# Side-chain swaps in a nanobody against a DUF4259 domain-containing protein

The target was a DUF4259 domain-containing protein: MGAWGTGIFENDDVLDWKADLLDSDDIELIEETIEEVLEEEYIDSDLASNALGAIEILAALQGSPGKEIMNNRSNTEDLYDWIDKHKGKGKKLISKAKRAVKKIKKDSELKELWEESEEYSICLNTIEDLENRL

The starting nanobody, numbered sequentially like the target, was: QVQLVESGGGLVQAGGSLRLSCAASGFTGSIDAVWWYRQAPGKEREWVAAIRTDTGRTWYADSVKGRFTISRDNAKNTVYLQMNSLKPEDTAVYYCNVLEDTSGDDGNHYWGQGTQVTVSA

Predicted complex (target, then binder):
């Protein structure tokens, strides 16, 4: 996993996923990513990382953005125009997003990788902050 | 018709305070969230603060945390940004953006025209 920090947007997987989102005119990729988490028996770290990014963006669309979107300009400032264009979209996805976050937090390859690191509590706090903003 | 009226900007000395208002009217749905943005000349727009008006939860950019306070008066459909300990780098046009919750699948959002804040050294 090409990660350089504990933030949701601090890895190569989510940044590649984000590039695909920025090429789109709708929130379909966000919805598809969330639904894939809910459908898969095993959530690998790529899917988990992409879904957390999708859900952070979804929270921002609902007026509840996180610290990374607010302040980590190098990884997220390219999202600002896209978020502003699509604000308010995806309200119906919030319940699915809550379920997806809980699933990733409880049982995923990403959780397993965090448990092997000294940064587990920081990563968990990041996810719980997102969960609380949904 | 939806109206957003920002006010409260002006010229202030460093260390001073201003209170911005974003008054909203003409909405058919409830107002779910309000964001304050700012944009200085020649710089990218940046997010400053946000409030969920239904819950009262607030969020702040690190650059303003501890100095700015966002609050609401739901009876007046108005959101405030109290700006204390102002610095020259806070000089910008400040905009509000309002997220309206509708009965549909998606909410609507609206921008105000902006109010100028100038902080002199």
């Amino acid at each position: 996993m090409g990660a350089w920090g504990t933030g949701i947007f601090e890895n190569d997987d989510v940044l590649d996923w984000k590039a695909d989102l920025l090429d789109s005119d709708d929130i379909e990729l966000i919805e598809e990513t969330i639904e894939e988490v809910l459908e898969e028996e095993y959530i690998d770290s790529d899917l988990a990382s992409n879904a957390l990014g999708a859900i952070e963006i979804l929270a921002a669309l609902q007026g509840s953005p996180g610290k990374e979107i607010m302040n980590n300009r190098s990884n997220t400032e390219d999202l600002y125009d896209w978020i502003d264009k699509h604000k308010g979209k995806g309200k119906k996805l919030i319940s699915k997003a809550k379920r997806a976050v809980k699933k990733i937090k409880k049982d995923s390859e990403l959780k397993e990788l965090w448990e092997e690191s000294e940064e587990y509590s920081i990563c968990l706090n990041t996810i719980e902050d997102l969960e609380n903003r949904l | 018709q939806v109206q957003l009226v920002e006010s409260g900007g002006g010229l202030v000395q460093a260390g001073g305070s201003l209170r911005l208002s974003c008054a909203a009217s003409g909405f058919t749905g409830s107002i779910d969230a309000v964001w304050w943005y700012r944009q200085a000349p020649g710089k990218e727009r940046e997010w400053v603060a946000a409030i969920r008006t239904d819950t009262g939860r607030t969020w702040y950019a690190d650059s303003v945390k501890g100095r700015f306070t966002i609050s609401r008066d739901n009876a007046k459909n108005t959101v405030y940004l109290q700006m204390n300990s102002l610095k020259p780098e806070d000089t910008a046009v400040y905009y509000c953006n309002v997220l309206e919750d509708t009965s549909g699948d998606d909410g609507n959002h609206y921008w105000g025209q902006g109010t100028q804040v100038t902080v002199s050294a």

All structures and changes in binding described here were computed from predicted interfaces, and none was measured.

## Threonine 102 to glycine and histidine 109 to aspartate

Two swaps in the binder's CDR3 loop, threonine 102 to glycine and histidine 109 to aspartate, were predicted to impair binding relative to the start. The Thr102 backbone had hydrogen-bonded to target Lys91, while His109 had bonded to the backbone of target Asp84 and rested against Lys87. The variant could not be placed reliably on the target. Repulsion between the new aspartate and target Asp84 was plausible, but so was a loop loosened by glycine.

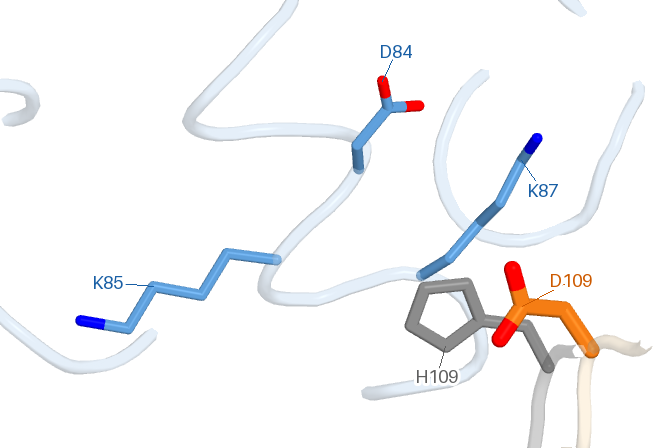
Histidine 109 to aspartate, with the old side chain in gray, the new one in orange, and target Asp84, Lys85 and Lys87 in blue. These views use one predicted model apiece and draw its polar contacts as dashes; some don't hold up in repeat predictions, and the text doesn't count them.

## Tryptophan 35 to tyrosine and asparagine 97 to tryptophan

Changing tryptophan 35 to tyrosine in CDR1 and asparagine 97 to tryptophan in CDR3 decreased predicted affinity. Trp35 had lain against target Ala60, Gly63, Pro65 and Lys87, and Asn97 had hydrogen-bonded to that same lysine. No dependable complex emerged. The smaller ring may have covered too little surface, or the new tryptophan may have crowded a polar site.

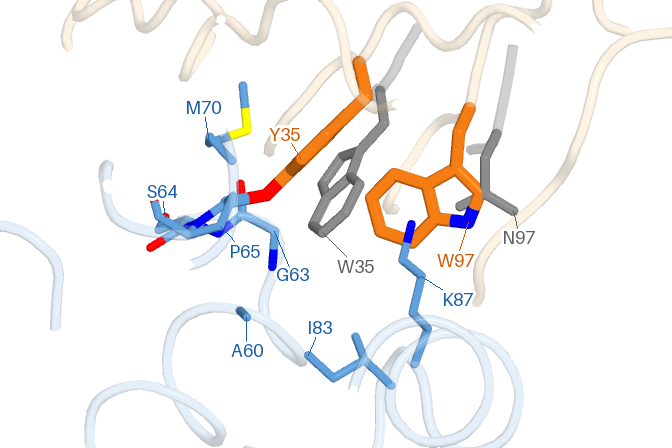
Tryptophan 35 to tyrosine and asparagine 97 to tryptophan, near target Ala60, Gly63, Pro65 and Lys87.

## Aspartate 106 to threonine

The CDR3 swap of aspartate 106 to threonine came out behind in the prediction. Asp106 had sat against target Lys89 and hydrogen-bonded to the backbone of Gly90, in a lysine-rich loop that should suit a negative charge. Threonine lacks that charge, though the variant's position was too uncertain to reveal its contacts.

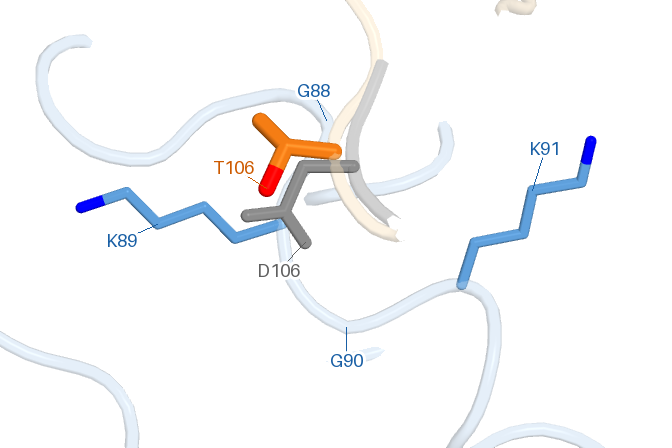
Aspartate 106 to threonine, beside target residues Gly88 to Lys91.

## Aspartate 106 to isoleucine

Swapping aspartate 106 to isoleucine was also predicted to be deleterious, and again the binding geometry was unresolved. A hydrocarbon side chain might lean on the stem of target Lys89, but it could not hydrogen-bond to the neighbouring backbone.

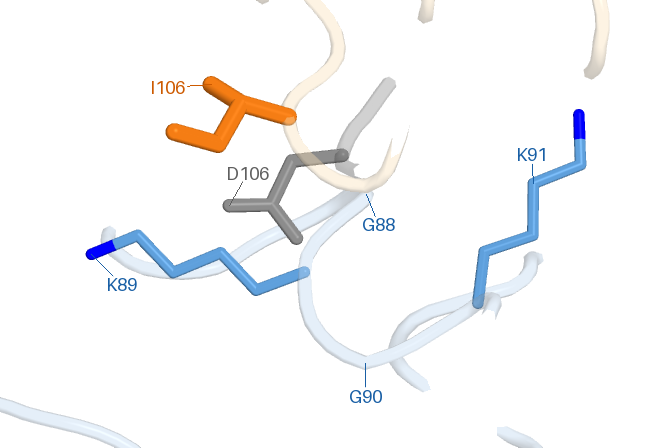
Aspartate 106 to isoleucine, with target Lys89, Gly90 and Lys91.

## Aspartate 32 to tyrosine

In CDR1, aspartate 32 to tyrosine was predicted to improve binding, and this variant replaced the start as the best design so far. Asp32 had made no lasting contact, whereas Tyr32 lay against target Gln62 and hydrogen-bonded to it. Hydrogen bonds also appeared from binder Arg52 to target Ser64 and from the backbone of binder Gly104 to target Lys91. Either the added contacts or the removal of a charge could have helped.

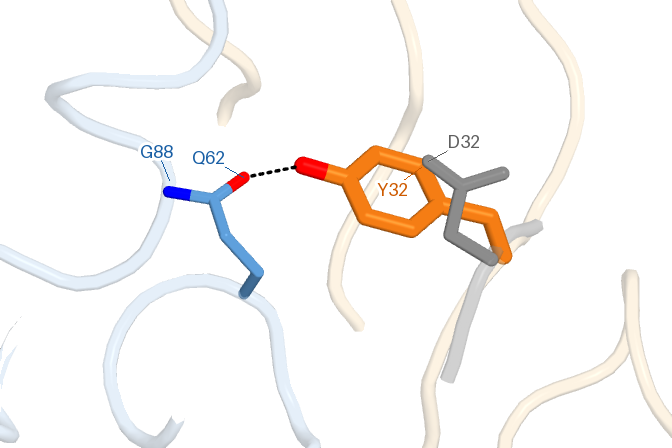
Aspartate 32 to tyrosine, with target Gln62 and Gly88.

## Tyrosine 32 to asparagine

Changing the new tyrosine 32 to asparagine was predicted to be roughly neutral, and tyrosine was retained. Asn32 had no consistent partner, and the bond from binder Arg52 to target Ser64 disappeared, although binder Ala33 settled against target Gly63. Since these losses cost so little, the earlier gain may have owed more to removing aspartate than to adding a ring.

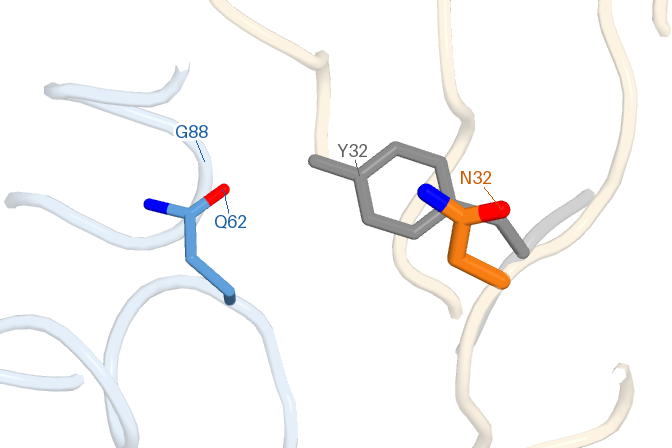
Tyrosine 32 to asparagine, with target Gln62 and Gly88.

## Asparagine 97 to phenylalanine and leucine 99 to glutamine

With asparagine 97 changed to phenylalanine and leucine 99 to glutamine in CDR3, predicted affinity decreased sharply. Phenylalanine could not reproduce the hydrogen bond to target Lys87, and glutamine put a polar group where leucine had nestled among target Gln62, Lys87 and Gly88. No trustworthy structure was obtained, and either swap could have been responsible.

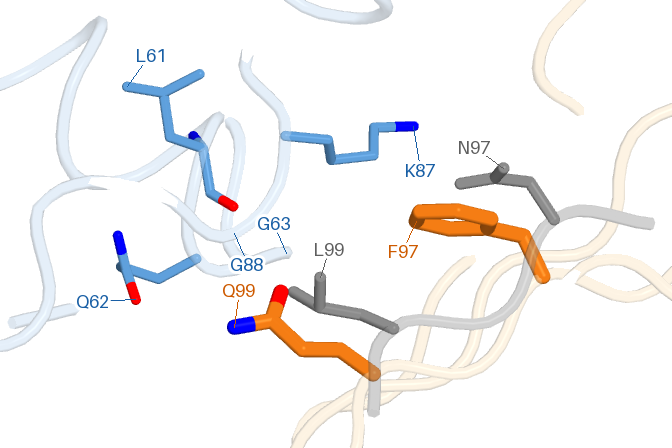
Leucine 99 to glutamine and asparagine 97 to phenylalanine, near target Gln62, Lys87 and Gly88.

## Aspartate 106 to glutamine

Aspartate 106 to glutamine was predicted to impair binding and left the nanobody's placement in doubt. Glutamine can form hydrogen bonds, but it is longer than aspartate and uncharged. Together with threonine and isoleucine, it suggested that the site at target Lys89 and Gly90 preferred a short, acidic side chain.

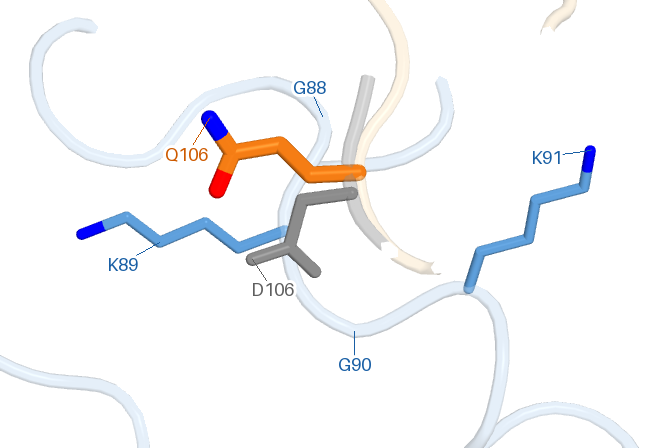
Aspartate 106 to glutamine, beside target residues Gly88 to Lys91.

## Aspartate 101 to arginine

The CDR3 charge reversal of aspartate 101 to arginine came out ahead in the prediction and joined Tyr32 in the best design so far. Asp101 had formed a salt bridge with target Lys91. Arg101 lay along that lysine despite their like charges and hydrogen-bonded to target Gln62. Meanwhile, binder Thr102 and Gly104 lost their backbone bonds to the lysine, and binder Leu99 parted from Gln62. Arginine's reach may have compensated, but the contacts did not fully explain the gain.

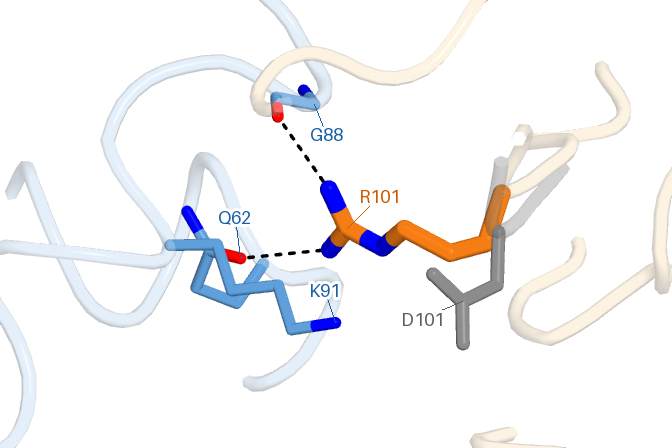
Aspartate 101 to arginine, among target Gln62, Gly88 and Lys91.

## Arginine 101 to lysine and aspartate 105 to glutamate

Arginine 101 to lysine, paired with aspartate 105 to glutamate in the same loop, was predicted to be strongly deleterious. Arg101 had reached target Gln62, and Asp105 had formed a salt bridge with target Lys92. Although both charges were conserved, the variant found no convincing fit, suggesting that length or hydrogen-bond geometry mattered at one or both positions.

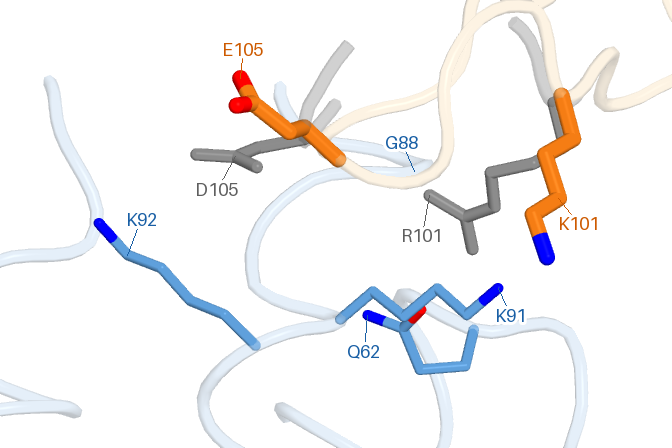
Aspartate 105 to glutamate and arginine 101 to lysine, with target Gln62, Lys91 and Lys92.

## Alanine 33 to threonine and tryptophan 59 to glutamine

Combining alanine 33 to threonine in CDR1 with tryptophan 59 to glutamine in CDR2 decreased predicted affinity. Thr33 rested on target Gly63, which alanine had only grazed. Trp59 had covered target Ser64, Pro65 and Arg133 and bonded to the Pro65 backbone, but Gln59 kept only the Ser64 contact. The salt bridge from binder Arg45 to target Asp81 also disappeared. The cost could not be assigned to either swap alone.

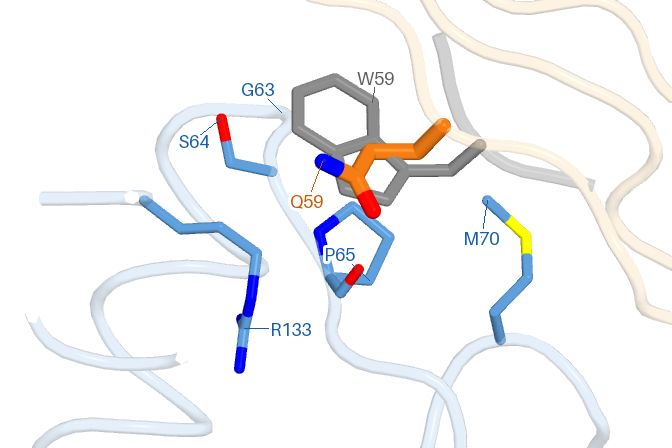
Tryptophan 59 to glutamine, near target Ser64, Pro65, Met70 and Arg133.

## Alanine 33 to methionine and tryptophan 59 to asparagine

A variant carrying alanine 33 to methionine and tryptophan 59 to asparagine came out far behind in the prediction, with no reliable docking arrangement. Methionine may have been too large for the space beside target Gln62 and Gly63, or asparagine too short to reach the surface that tryptophan had covered.

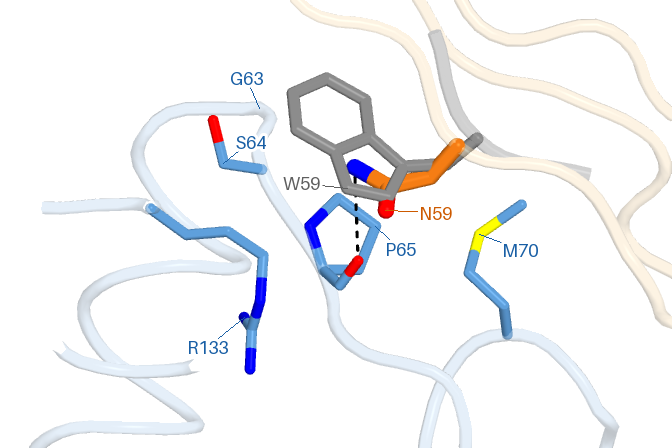
Tryptophan 59 to asparagine, near target Ser64, Pro65, Met70 and Arg133.

## Arginine 57 to asparagine and histidine 109 to aspartate

Arginine 57 to asparagine in CDR2, together with histidine 109 to aspartate, was predicted to impair binding severely. Arg57 had bonded to the backbone of target Asn132 and leaned on Arg133, whereas Asn57 engaged neither. Asp109 merely brushed target Asp84, giving up histidine's hydrogen bond and its contact with target Lys87. The links from binder Gly107 to target Gly88 and from binder Arg45 to target Asp81 were also lost. Both variants containing Asp109 thus fell behind, consistent with repulsion between acids, although neither isolated that swap.

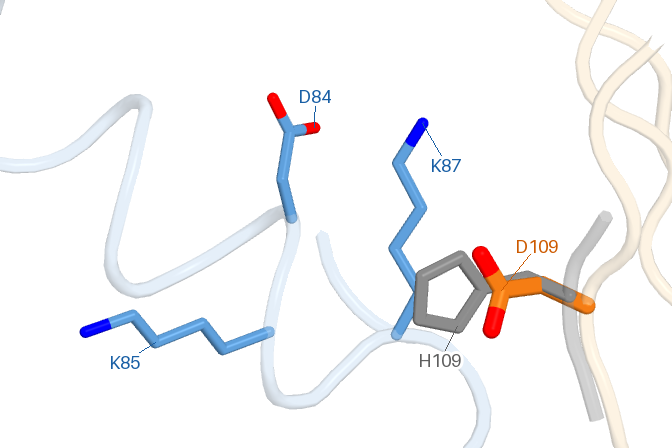
Histidine 109 to aspartate, beside target Asp84, Lys85 and Lys87.

## Glycine 107 to leucine

Changing glycine 107 to leucine in CDR3 greatly decreased predicted affinity. Leu107 preserved glycine's main-chain hydrogen bond with target Gly88 and added packing against Gln62, Gly88 and Lys91, while nearby CDR3 contacts returned. Farther away, binder Arg45 lost its salt bridge to target Asp81, Ala50 its contact with target Pro65, and Arg52 its bond to the target Gln62 backbone. Accommodating leucine may have disturbed the rest of the interface.

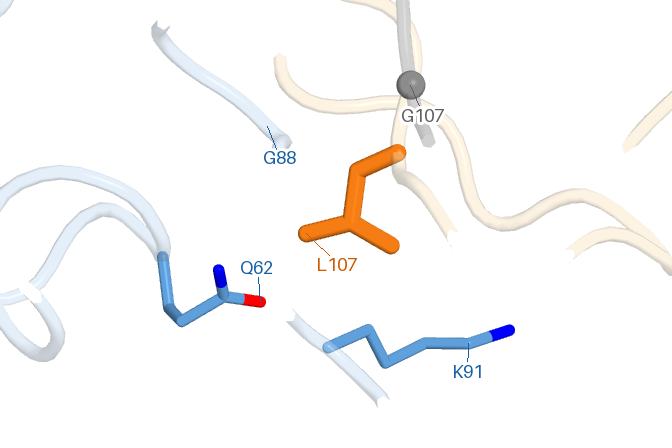
Glycine 107 to leucine, among target Gln62, Gly88 and Lys91.

## Glycine 107 to alanine

The smaller swap of glycine 107 to alanine was predicted to be deleterious, though less so than leucine. The main-chain bond to target Gly88 survived, and the contacts offered no explanation. Perhaps the loop needed a backbone shape or a close approach that glycine allows most easily.

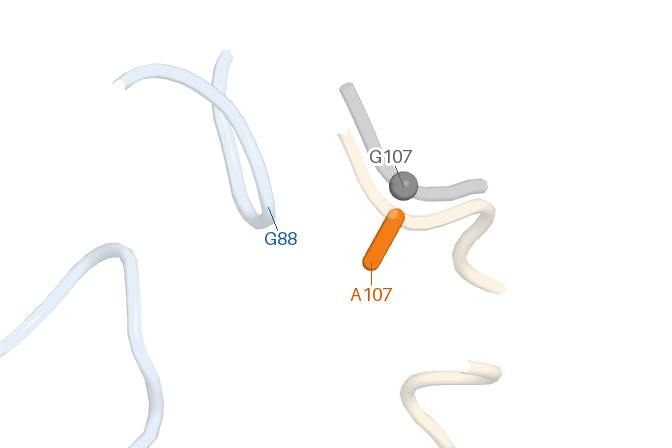
Glycine 107 to alanine, next to target Gly88.

## Tryptophan 59 to glutamine and asparagine 97 to aspartate

Combining tryptophan 59 to glutamine with asparagine 97 to aspartate increased predicted affinity, and both swaps entered the best design so far. Gln59 again kept only the contact with target Ser64. Asp97 turned the hydrogen bond with target Lys87 into a salt bridge, despite lying near the acidic target Asp84. Binder Asp106 gained contacts with target Gly88 and Lys91, while binder Tyr37, Arg52 and Leu99 lost some of theirs. Because Gln59 had fallen behind with a different partner, the salt bridge seemed the likelier source of the gain, but neither swap was tested alone.

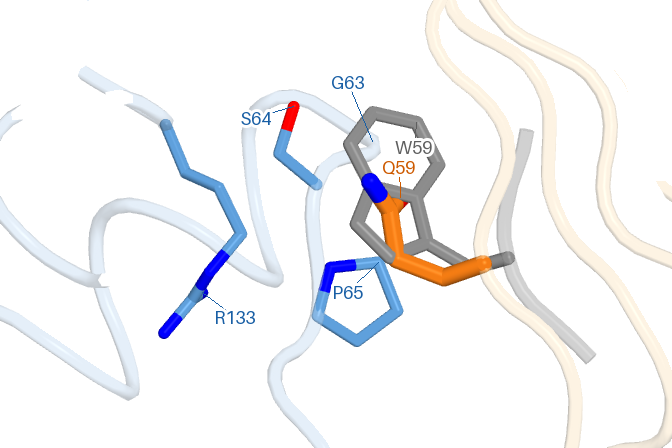
Tryptophan 59 to glutamine, with target Gly63, Ser64, Pro65 and Arg133.

## Leucine 99 to phenylalanine

Leucine 99 to phenylalanine came out far behind in the prediction. Leucine had touched target Gly88, whereas the ring lay against target Lys87. Binder Arg101 lost its hydrogen bonds to target Gln62 and Gly88, and binder Arg52 left target Gly63. Binder residues 33, 57 and 59 gained packing, but the rigid ring probably fitted poorly between CDR3 and the target loop.

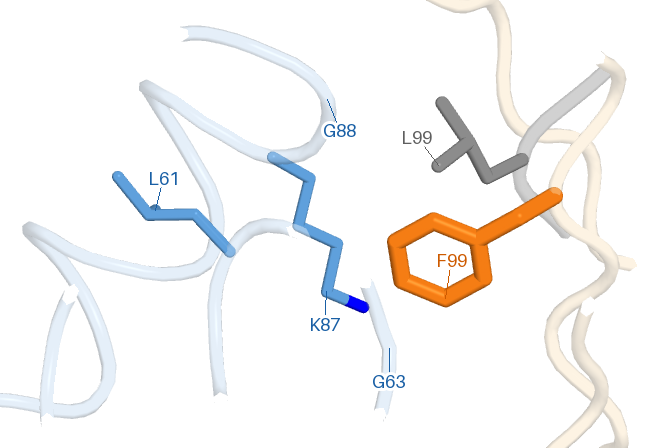
Leucine 99 to phenylalanine, near target Leu61, Gly63, Lys87 and Gly88.

## Tyrosine 32 to phenylalanine and arginine 57 to tyrosine

Tyrosine 32 to phenylalanine with arginine 57 to tyrosine was predicted to be beneficial, and both swaps were kept. Phe32 rested against target Gln62, which Tyr32 had by then only skimmed. Arg57 had likewise made just glancing contact with target Asn132 and Arg133, whereas Tyr57 lay against target Ser64 and Arg133 and hydrogen-bonded to the Pro65 backbone. Binder Trp35, Arg45 and Trp47 gained packing as Leu99 and Asp106 gave up some contacts. Tyr57 may have taken over the former role of Trp59, though its contribution could not be separated from that of Phe32.

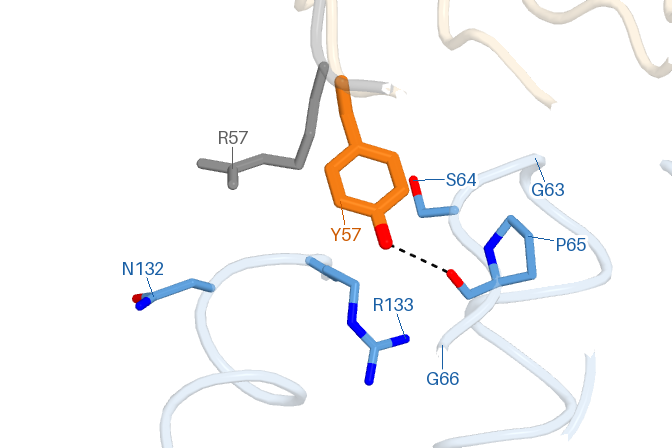
Arginine 57 to tyrosine, with target Ser64, Pro65, Asn132 and Arg133.

## The resulting design

The best design overall carried Phe32, Tyr57, Gln59, Asp97 and Arg101: QVQLVESGGGLVQAGGSLRLSCAASGFTGSIFAVWWYRQAPGKEREWVAAIRTDTGYTQYADSVKGRFTISRDNAKNTVYLQMNSLKPEDTAVYYCDVLERTSGDDGNHYWGQGTQVTVSA

It came out far ahead of the starting nanobody in the prediction, and its interface was modelled with confidence.

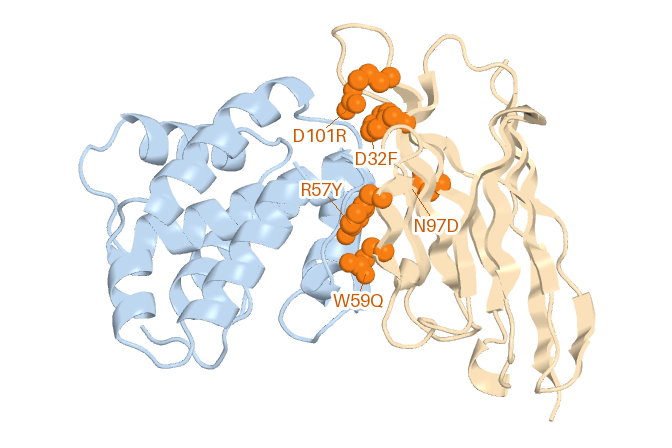
The whole final complex, with the target in pale blue, the binder in pale orange and the side chains that differ from the start as orange spheres.

## What the target wants from a binder

Along the target's lysine-rich stretch from Lys87 to Lys91, the predictions favored short acids at binder positions 97 and 106, leucine at 99 and glycine at 107, whose backbone bonded to target Gly88. Charge matching alone was an incomplete guide, since position 101 did better with an arginine that reached target Gln62 than with an aspartate paired to Lys91.

Around target Gln62 to Met70 and Arg133, the favored design presented aromatic rings at 32, 35 and 57, supported by hydrogen bonds from binder Arg52. Position 32 appeared mainly to need an uncharged residue, and glutamine served at 59 in the company of Asp97. The framework also carried part of the modelled interface: binder Arg45 paired with target Asp81 and Asp84, Trp47 covered target Met70 and Tyr80, and Asp62 bonded to target Asn71. Binder His109 lay against target Asp84 and Lys87.

The predictions most clearly disfavored adding a side chain at 107, removing the acid at 106 and placing phenylalanine at 99. Paired swaps argued more tentatively against aromatic bulk at 97, larger residues at 33, an acid at 109, a smaller ring at 35, and even charge-preserving changes at 101 and 105.